# A helical minibinder against the kinase RfaY

The target was the lipopolysaccharide core heptose(II) kinase RfaY from Helicobacter sp. UBA3407, possibly a single domain of the protein.

Target sequence: MLEYIEGECISNIILNDEIKTKIKAKVEELHRHNMVMGDIQTSNFILSHGEIRIIDCSGKYPNAYRKAEDRFNLWNRLGIAPTTTDFYCFLVSYEKFLKQQIRLLKRKILYKINPLHLAK

Starting design: MSLLEKIKKRAESTGLLSPEMLLFLRFFEFLEEVYRRAGERQRKKLRFYKEYLAYVAEQYLREREREREREKKKKKKKKK

Here is the predicted structure of the unmutated complex.
């Protein structure tokens, strides 16, 4: 990658539709090559010379569920609607929803036991 | 009519009630029930899931409808 001169992390810019489309296309390209990103956040993308580059990818074994997690996180973290949808998109959403409900229940139980300690 | 009710009626009227779609509709119903019981703080967090699931369901139904149209065209061609 000798032509890398400079780039700006997308956490420092306003994401317009053109940039969002390029980010989505880059993640879709990753999935077509049987890879997953895993950590979708603005700090892992660079805008350089009008092109989107990914700084870091997951070393995790790729599968359809993890690709669907990337798509979920594109919407959740960056507001980017996925083009590809399948049943794994539903399963990811269900897992994330259940985890949120379990976290809420754990907080209610801990608050009931030690309300003053958790309130701080 | 809620978005969930629209999706359910569309799936029922078109006959696109695969086992996957039935599971999805059950999840939608549970999510809507949790949303109705939630306070405003929790509803704010839940809106993301509702929006995402509605989008995914709409795209899934659109693709299944396209498949059904292609199969209808094959049947018309055979009847000639």
């Amino acid at each position: 990658m000798l032509e890398y001169i400079e780039g700006e992390c997308i956490s420092n810019i306003i994401l317009n539709d053109e940039i969002k489309t390029k980010i989505k296309a880059k993640v879709e390209e990753l999935h077509r090559h049987n890879m997953v990103m895993g950590d979708i956040q603005t700090s892992n993308f660079i805008l350089s010379h009008g092109e989107i580059r990914i700084i870091d990818c997951s070393g995790k074994y790729p599968n359809a569920y993890r690709k669907a997690e990337d798509r979920f996180n594109l919407w959740n973290r960056l507001g980017i609607a996925p083009t590809t949808t399948d049943f794994y998109c539903f399963l990811v959403s269900y897992e994330k929803f259940l985890k949120q409900q379990i976290r809420l229940l754990k907080r209610k139980i801990l608050y009931k036991i030690n309300p003053l300690h958790l309130a701080k | 009519m809620s978005l969930l009710e629209k999706i359910k009626k569309r799936a029922e009227s078109t006959g696109l009630l695969s086992p996957e779609m039935l599971l999805f509709l059950r999840f939608f119903e549970f999510l809507e029930e949790v949303y109705r019981r939630a306070g405003e703080r929790q509803r704010k967090k839940l809106r993301f899931y509702k929006e995402y699931l509605a989008y995914v369901a709409e795209q899934y139904l659109r693709e299944r409808e396209r498949e059904r149209e292609r199969e209808k065209k094959k049947k018309k061609k055979k009847k000639k």

The 80-residue binder laid its second and third helices against a largely aromatic surface. From the second helix, Glu20 met the target's Phe87, Phe24 met Phe90, and Phe27, Leu31 and Val34 gathered around Phe97. From the third, Phe48, Tyr49, Tyr52 and Tyr55 spread over the target's Phe72, Trp75 and their neighbours, while Val56 and Gln59 reached Thr85 in a target loop.

All structures and outcomes here were computed, and remain plausible predictions that no measurement has checked. Each variant was made from, and compared with, the running best, initially the starting design.

## 1. Position 46

With phenylalanine in place of Leu46, the binder was predicted to bind worse. The leucine, on the third helix, had rested against the target's Phe97. The variant could not be placed reliably on the target, so a poor fit of the larger, stiffer ring was only a possibility. Leucine stayed.

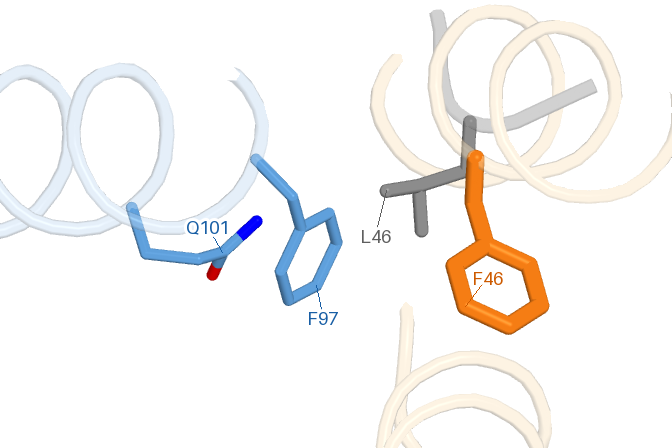
Phenylalanine in place of Leu46 near the target's Phe97 and Gln101, with the old side chain gray, the new one orange and target residues blue. Dashes in these pictures mark polar contacts in a single prediction; the text counts only contacts that most of the models share.

## 2. Positions 27 and 60

Leucine in place of Phe27, together with phenylalanine in place of Tyr60, lowered predicted affinity. Phe27 had spanned the target's Ser93, Tyr94 and Phe97, and Tyr60 had touched Phe90. Leucine may have covered that broad patch less well than a ring, but no dependable complex emerged and the substitutions could not be judged separately. Both were dropped.

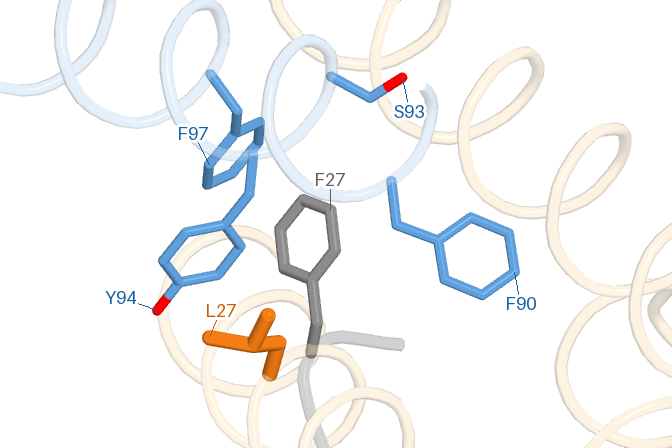
Leucine in place of Phe27, with the target's Phe90, Ser93, Tyr94 and Phe97.

## 3. Position 55

Phenylalanine in place of Tyr55 made the binder more likely to bind, by the model. The tyrosine had lain against the target's Trp75, Ala81 and Pro82 and hydrogen-bonded to the Pro82 backbone. Phenylalanine gave up that bond and Ala81, kept Trp75 and Pro82, and reached Thr85.

Elsewhere, the binder's Phe27 gained the target's Phe90 and Tyr52 gained Cys89, while Leu53 eased off Ser93 and Val56 off Phe90. A hydrogen bond must repay the cost of shedding water, and here a plain ring may simply have seated better. This variant became the running best.

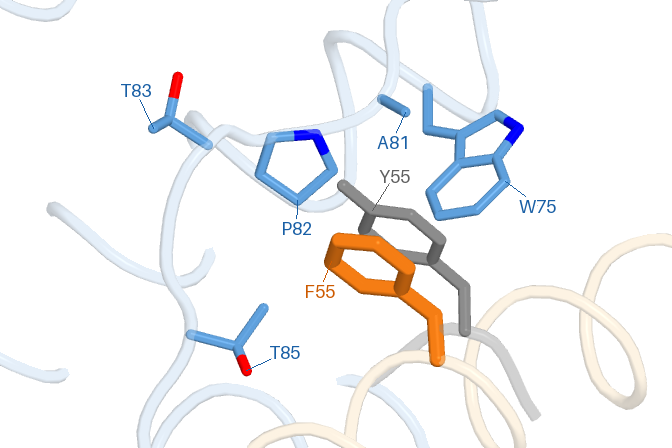
Phenylalanine in place of Tyr55, with the target's Trp75, Ala81, Pro82 and Thr85.

## 4. Positions 24 and 53

Predicted affinity fell steeply with alanine in place of Phe24 and lysine in place of Leu53. Phe24 had leaned on the target's Phe90, and Leu53 had only grazed Phe90 and Ser93. The model found no convincing arrangement for the variant. Lost nonpolar surface or a charge beside an aromatic patch could each have been responsible, and neither substitution was kept.

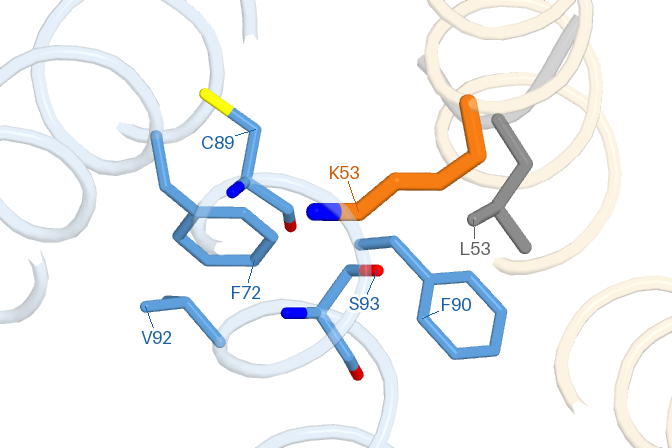
Lysine in place of Leu53, laid onto the earlier design's pose near the target's Phe72, Phe90 and Ser93.

## 5. Position 52

With phenylalanine in place of Tyr52, the binder was predicted to bind far worse. The tyrosine sat centrally, against the target's Phe72, Trp75, Cys89 and Ser93, and the variant had no reliable placement. Only a hydroxyl had gone, and it had shown no hydrogen bond to the target, so the contacts did not explain the loss. The running best was unchanged.

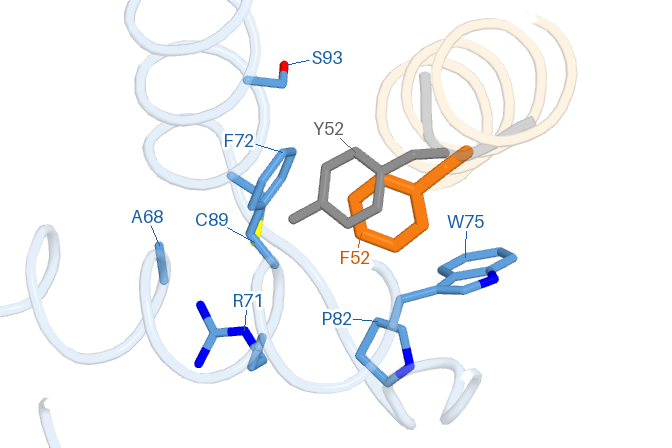
Phenylalanine in place of Tyr52, laid onto the earlier design's pose among the target's Phe72, Trp75, Cys89 and Ser93.

## 6. Position 49

Asparagine in place of Tyr49 left the binder less likely to bind, by the model. Tyrosine had packed against the target's Phe72, Lys96 and Phe97 and hydrogen-bonded to the Lys96 backbone. Asparagine merely brushed Phe72, Asn76 and Ser93, and the binder's Phe48 also lost Phe72, although Tyr52 and Val56 picked up contacts. The short amide apparently lacked the reach and surface to bridge the target's rings. Tyrosine was retained.

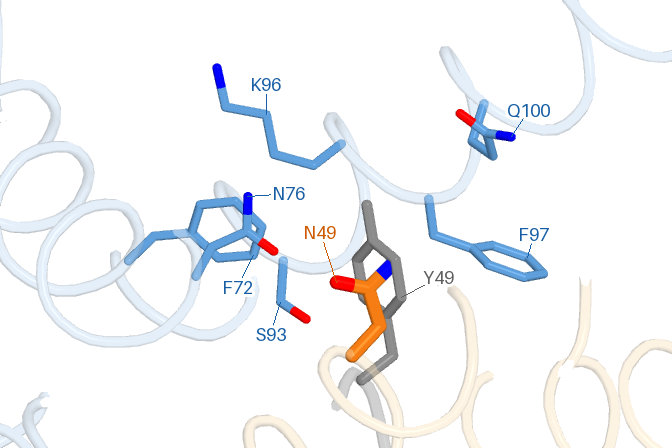
Asparagine in place of Tyr49, with the target's Phe72, Asn76, Ser93, Lys96 and Phe97.

## 7. Positions 46 and 52

A variant with methionine in place of Leu46 and histidine in place of Tyr52 was predicted to bind much worse. The original residues had met the target's Phe97 and the patch around Phe72 and Trp75, respectively. Histidine's smaller, more polar ring may have suited that patch poorly, but the complex was uncertain and methionine's share unknown. The pair was discarded.

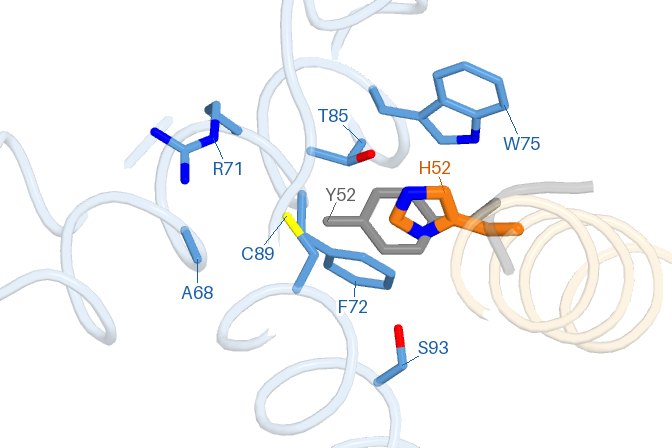
Histidine in place of Tyr52, with the target's Phe72, Trp75, Cys89 and Ser93.

## 8. Position 24

Predicted affinity rose with methionine in place of Phe24. On the second helix, phenylalanine had contacted only the target's Phe90, whereas methionine touched both Phe87 and Phe90. The binder's Val56 also regained Phe90. A flexible chain with a polarizable sulfur often lies well against aromatic rings, which probably helped here. Met24 joined Phe55 in the running best.

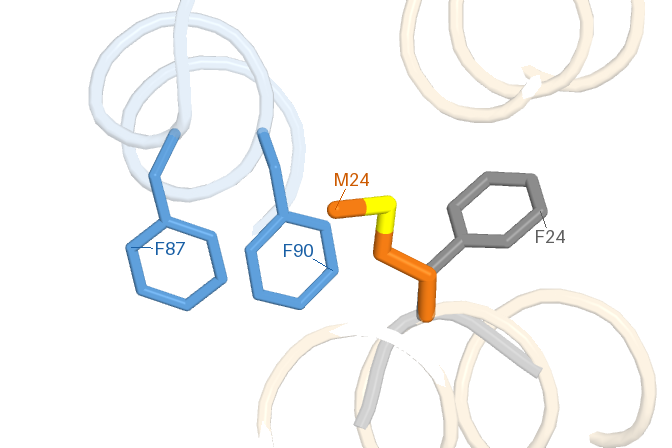
Methionine in place of Phe24, with the target's Phe87 and Phe90.

## 9. Position 23

Phenylalanine in place of Leu23 left predicted affinity about the same. Leucine had touched the target's Phe90. The ring kept that contact and added Tyr94, but the binder's Phe27 lost Ser93. Extra bulk seemed to redistribute the packing without improving it, and Leu23 remained.

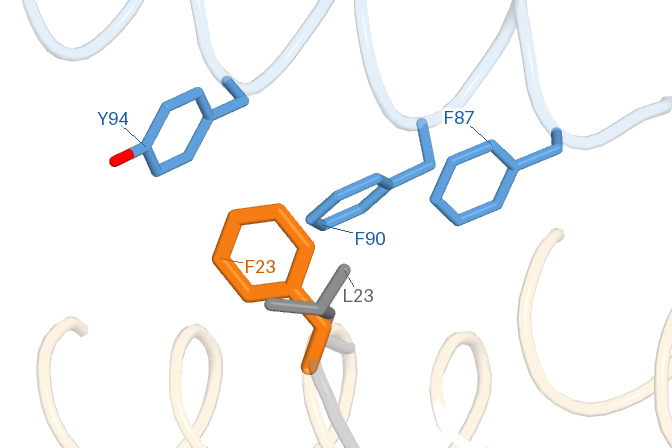
Phenylalanine in place of Leu23, with the target's Phe87, Phe90 and Tyr94.

## 10. Position 55

With tryptophan in place of Phe55, the binder was far less likely to bind, by the model. Tryptophan preserved the contacts with the target's Trp75, Pro82 and Thr85 and added Thr84, while the binder's Gln59 replaced Val56 against Thr85. These shifts hardly explained so large a fall, though the double ring may have been too bulky beside the loop. Phenylalanine stayed.

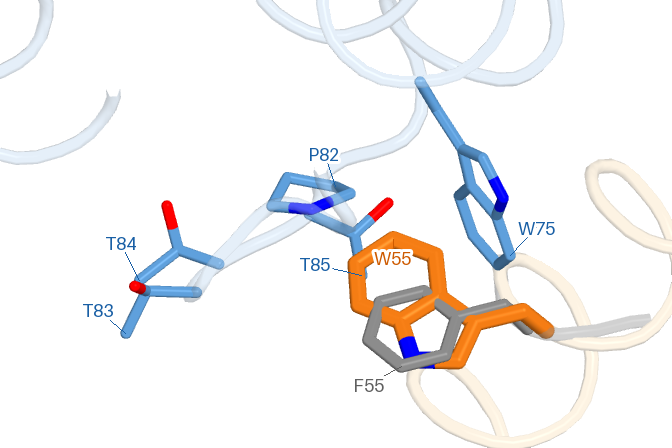
Tryptophan in place of Phe55, with the target's Trp75, Pro82, Thr84 and Thr85.

## 11. Position 20

The binder was predicted to bind about equally well with phenylalanine in place of Glu20. Glutamate had rested on the target's Phe87, and the ring reached Phe90 too. However, the binder's Met24 lost Phe87, and Val56 lost Cys89 and Phe90. The new ring appeared to compete for surface that was already covered, and it was not adopted.

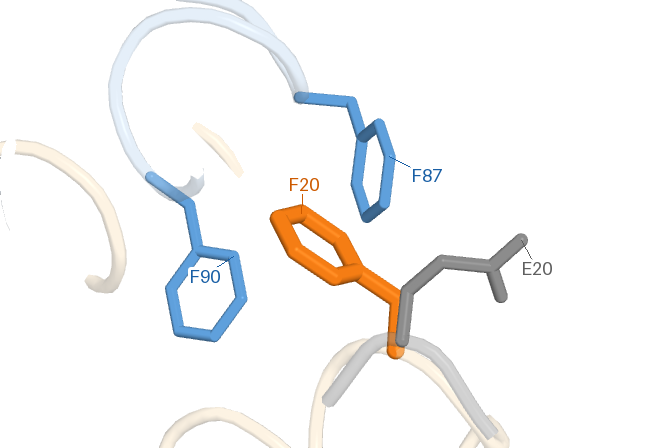
Phenylalanine in place of Glu20, with the target's Phe87 and Phe90.

## 12. Positions 23 and 27

Isoleucine in place of Leu23, combined with asparagine in place of Phe27, sharply reduced predicted affinity. Leu23 had touched the target's Phe90, and Phe27 had covered Phe90, Ser93, Tyr94 and Phe97. No trustworthy complex was obtained. Exchanging that well-connected ring for a small polar group was the likelier cause, although it was not tested alone. Neither substitution went forward.

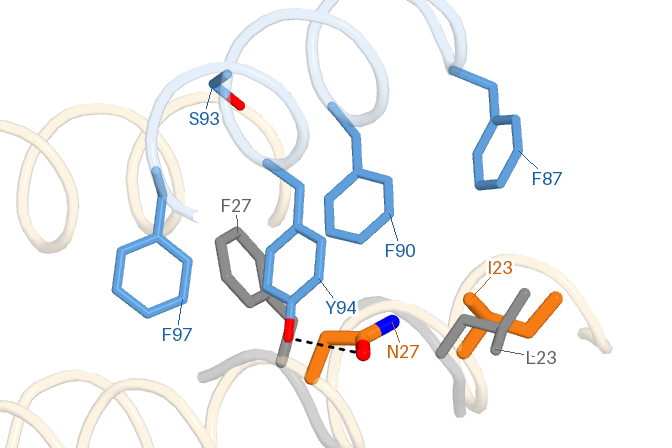
Asparagine in place of Phe27 and isoleucine in place of Leu23, with the target's Phe90, Ser93, Tyr94 and Phe97.

## 13. Position 48

Glutamine in place of Phe48 was predicted to make the binder bind worse. The ring had packed against the target's Phe72, Trp75 and Asn76, whereas glutamine only skimmed the last two. The binder's Glu51 also lost Trp75 and Phe27 lost Ser93, although Phe55 gained Ala81. A flexible amide was probably a poor substitute for a flat hydrophobic face, and Phe48 was kept.

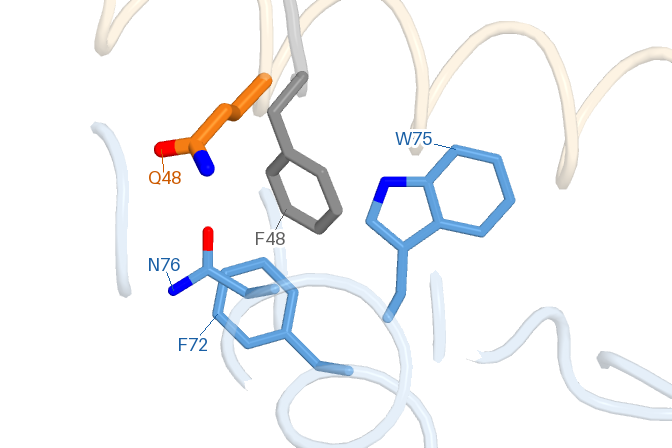
Glutamine in place of Phe48, with the target's Phe72, Trp75 and Asn76.

## 14. Positions 51 and 52

With arginine in place of Glu51 and leucine in place of Tyr52, predicted affinity dropped a long way. Both original residues had touched the target's Trp75, and Tyr52 also met Phe72, Cys89 and Ser93. The variant's placement was unresolved, so the charge reversal could not be separated from the loss of the central ring. Both were set aside.

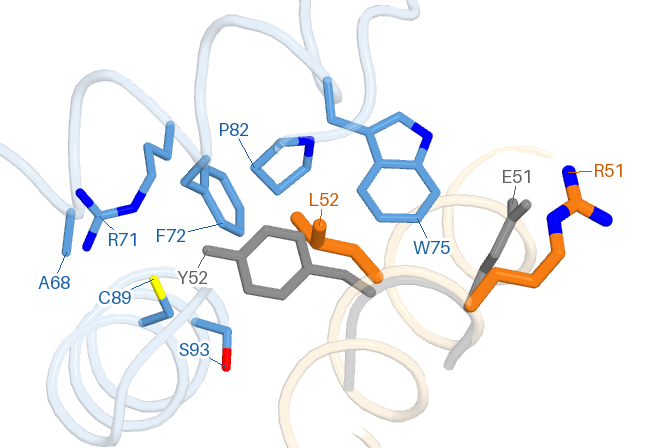
Leucine in place of Tyr52 and arginine in place of Glu51, laid onto the earlier design's pose near the target's Phe72, Trp75, Cys89 and Ser93.

## 15. Position 46

Phenylalanine in place of Leu46, now in the design carrying Met24 and Phe55, was again predicted to bind worse. This time the complex could be read: the ring met the target's Phe97 just as leucine had, while the binder's Glu51 lost Trp75. The added bulk brought no new partner and may have unsettled the third helix. Leu46 stayed.

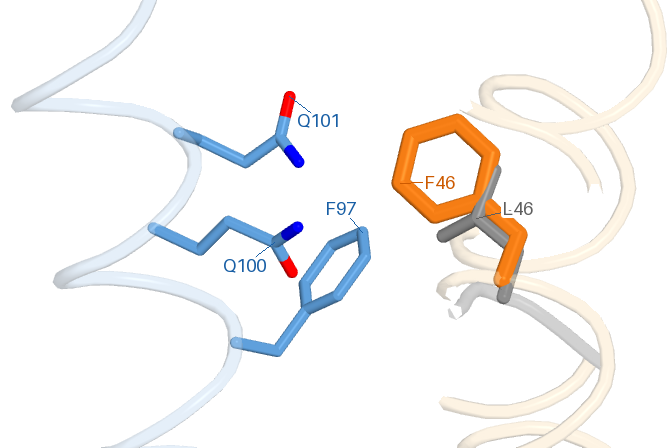
Phenylalanine in place of Leu46, with the target's Phe97, Gln100 and Gln101.

## 16. Positions 30 and 52

Leucine in place of Phe30, together with phenylalanine in place of Tyr52, raised predicted affinity. Each kept its predecessor's partners on the target: Phe97 for position 30, and Phe72, Trp75, Cys89 and Ser93 for position 52. The binder's Gln59 now packed against Thr84 and hydrogen-bonded to the backbone and side chain of Thr85, while Val34 lost Phe97 and Val56 lost Cys89.

Phe52 alone had fared badly in variant 5, before Met24 and Leu30 were present, so its effect seemed to depend on its surroundings. Neither substitution could be credited individually, and both entered the running best.

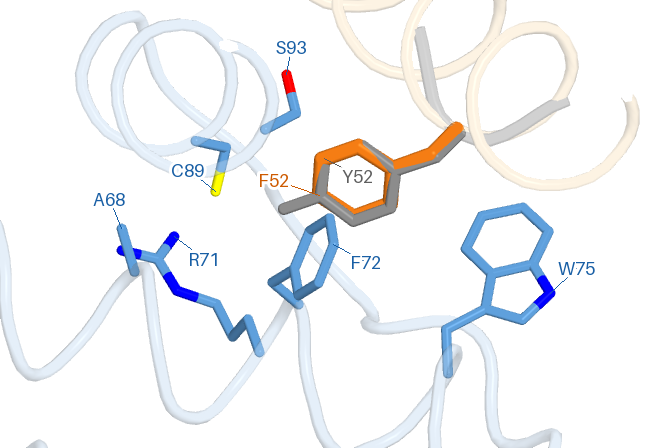
Phenylalanine in place of Tyr52, with the target's Phe72, Trp75, Cys89 and Ser93.

## 17. Position 31

Glycine in place of Leu31 made the binder much less likely to bind, by the model. Leucine had pressed against the target's Phe97, and the variant could not be positioned with confidence. Glycine removes the side chain and tends to destabilize helices, and either effect could have mattered. Leucine was retained.

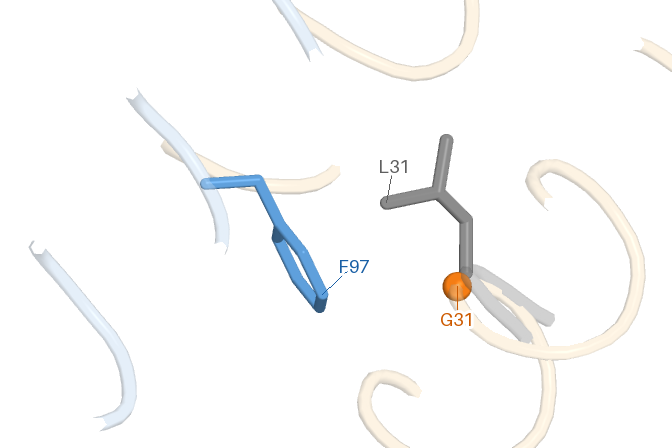
Glycine in place of Leu31, laid onto the earlier design's pose beside the target's Phe97.

## 18. Positions 23 and 42

Alanine in place of Leu23 and arginine in place of Gln42 together left predicted affinity essentially unchanged. Alanine still touched the target's Phe90, and arginine, like glutamine, made only glancing contact with Leu104. The binder's Lys45 gained a hydrogen bond to the target's Asn76, with no evident benefit. Both positions seemed peripheral, and the running best stood.

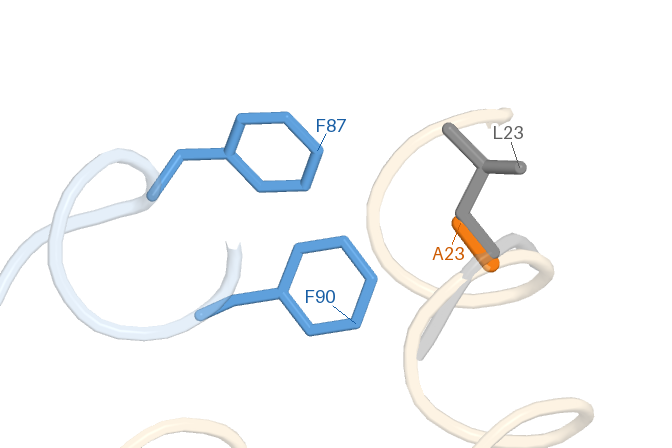
Alanine in place of Leu23, with the target's Phe87 and Phe90.

## The resulting design and what the target wants

The best design overall was variant 16, carrying Met24, Leu30, Phe52 and Phe55. It was predicted to bind far better than the starting design, and its interface was modelled with confidence.

Final sequence: MSLLEKIKKRAESTGLLSPEMLLMLRFFELLEEVYRRAGERQRKKLRFYKEFLAFVAEQYLREREREREREKKKKKKKKK

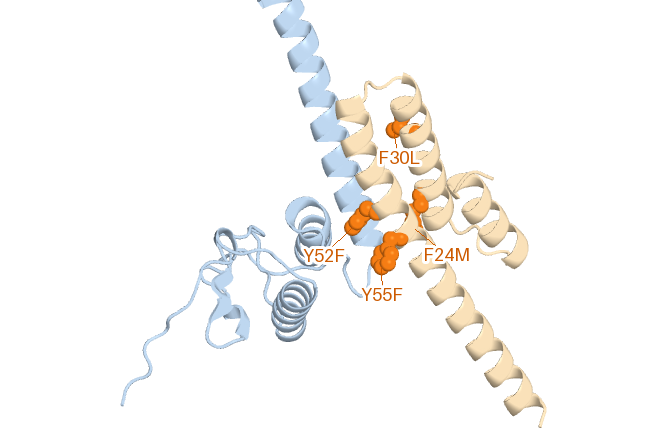
The final complex, with the target pale blue, the binder pale orange and the side chains that differ from the start as orange spheres.

On the binder's third helix, the predictions favored aromatic side chains around the target's Phe72 and Trp75. These were phenylalanine at 48 and 55, and tyrosine at 49, which in the final complex hydrogen-bonded to the backbone of the target's Phe97. Position 52 did best with a six-membered ring, though phenylalanine succeeded only alongside Met24 and Leu30. Gln59 supplied hydrogen bonds to the backbone of the target's Thr83 and to Thr85.

Along the target's Phe87, Phe90 and Phe97, the predictions favored close nonpolar cover: methionine at binder position 24, leucine at 31 and 46, and, on evidence from paired substitutions only, phenylalanine at 27 and leucine at 30. Binder positions 20, 23 and 42 tolerated the changes seen in variants 9, 11 and 18 without gain.

The predictions argued against polar amides in place of the rings at 48 and 49, glycine at 31, and larger side chains such as phenylalanine at 46 or tryptophan at 55. They favored hydrophobic side chains sized to their sites over added bulk.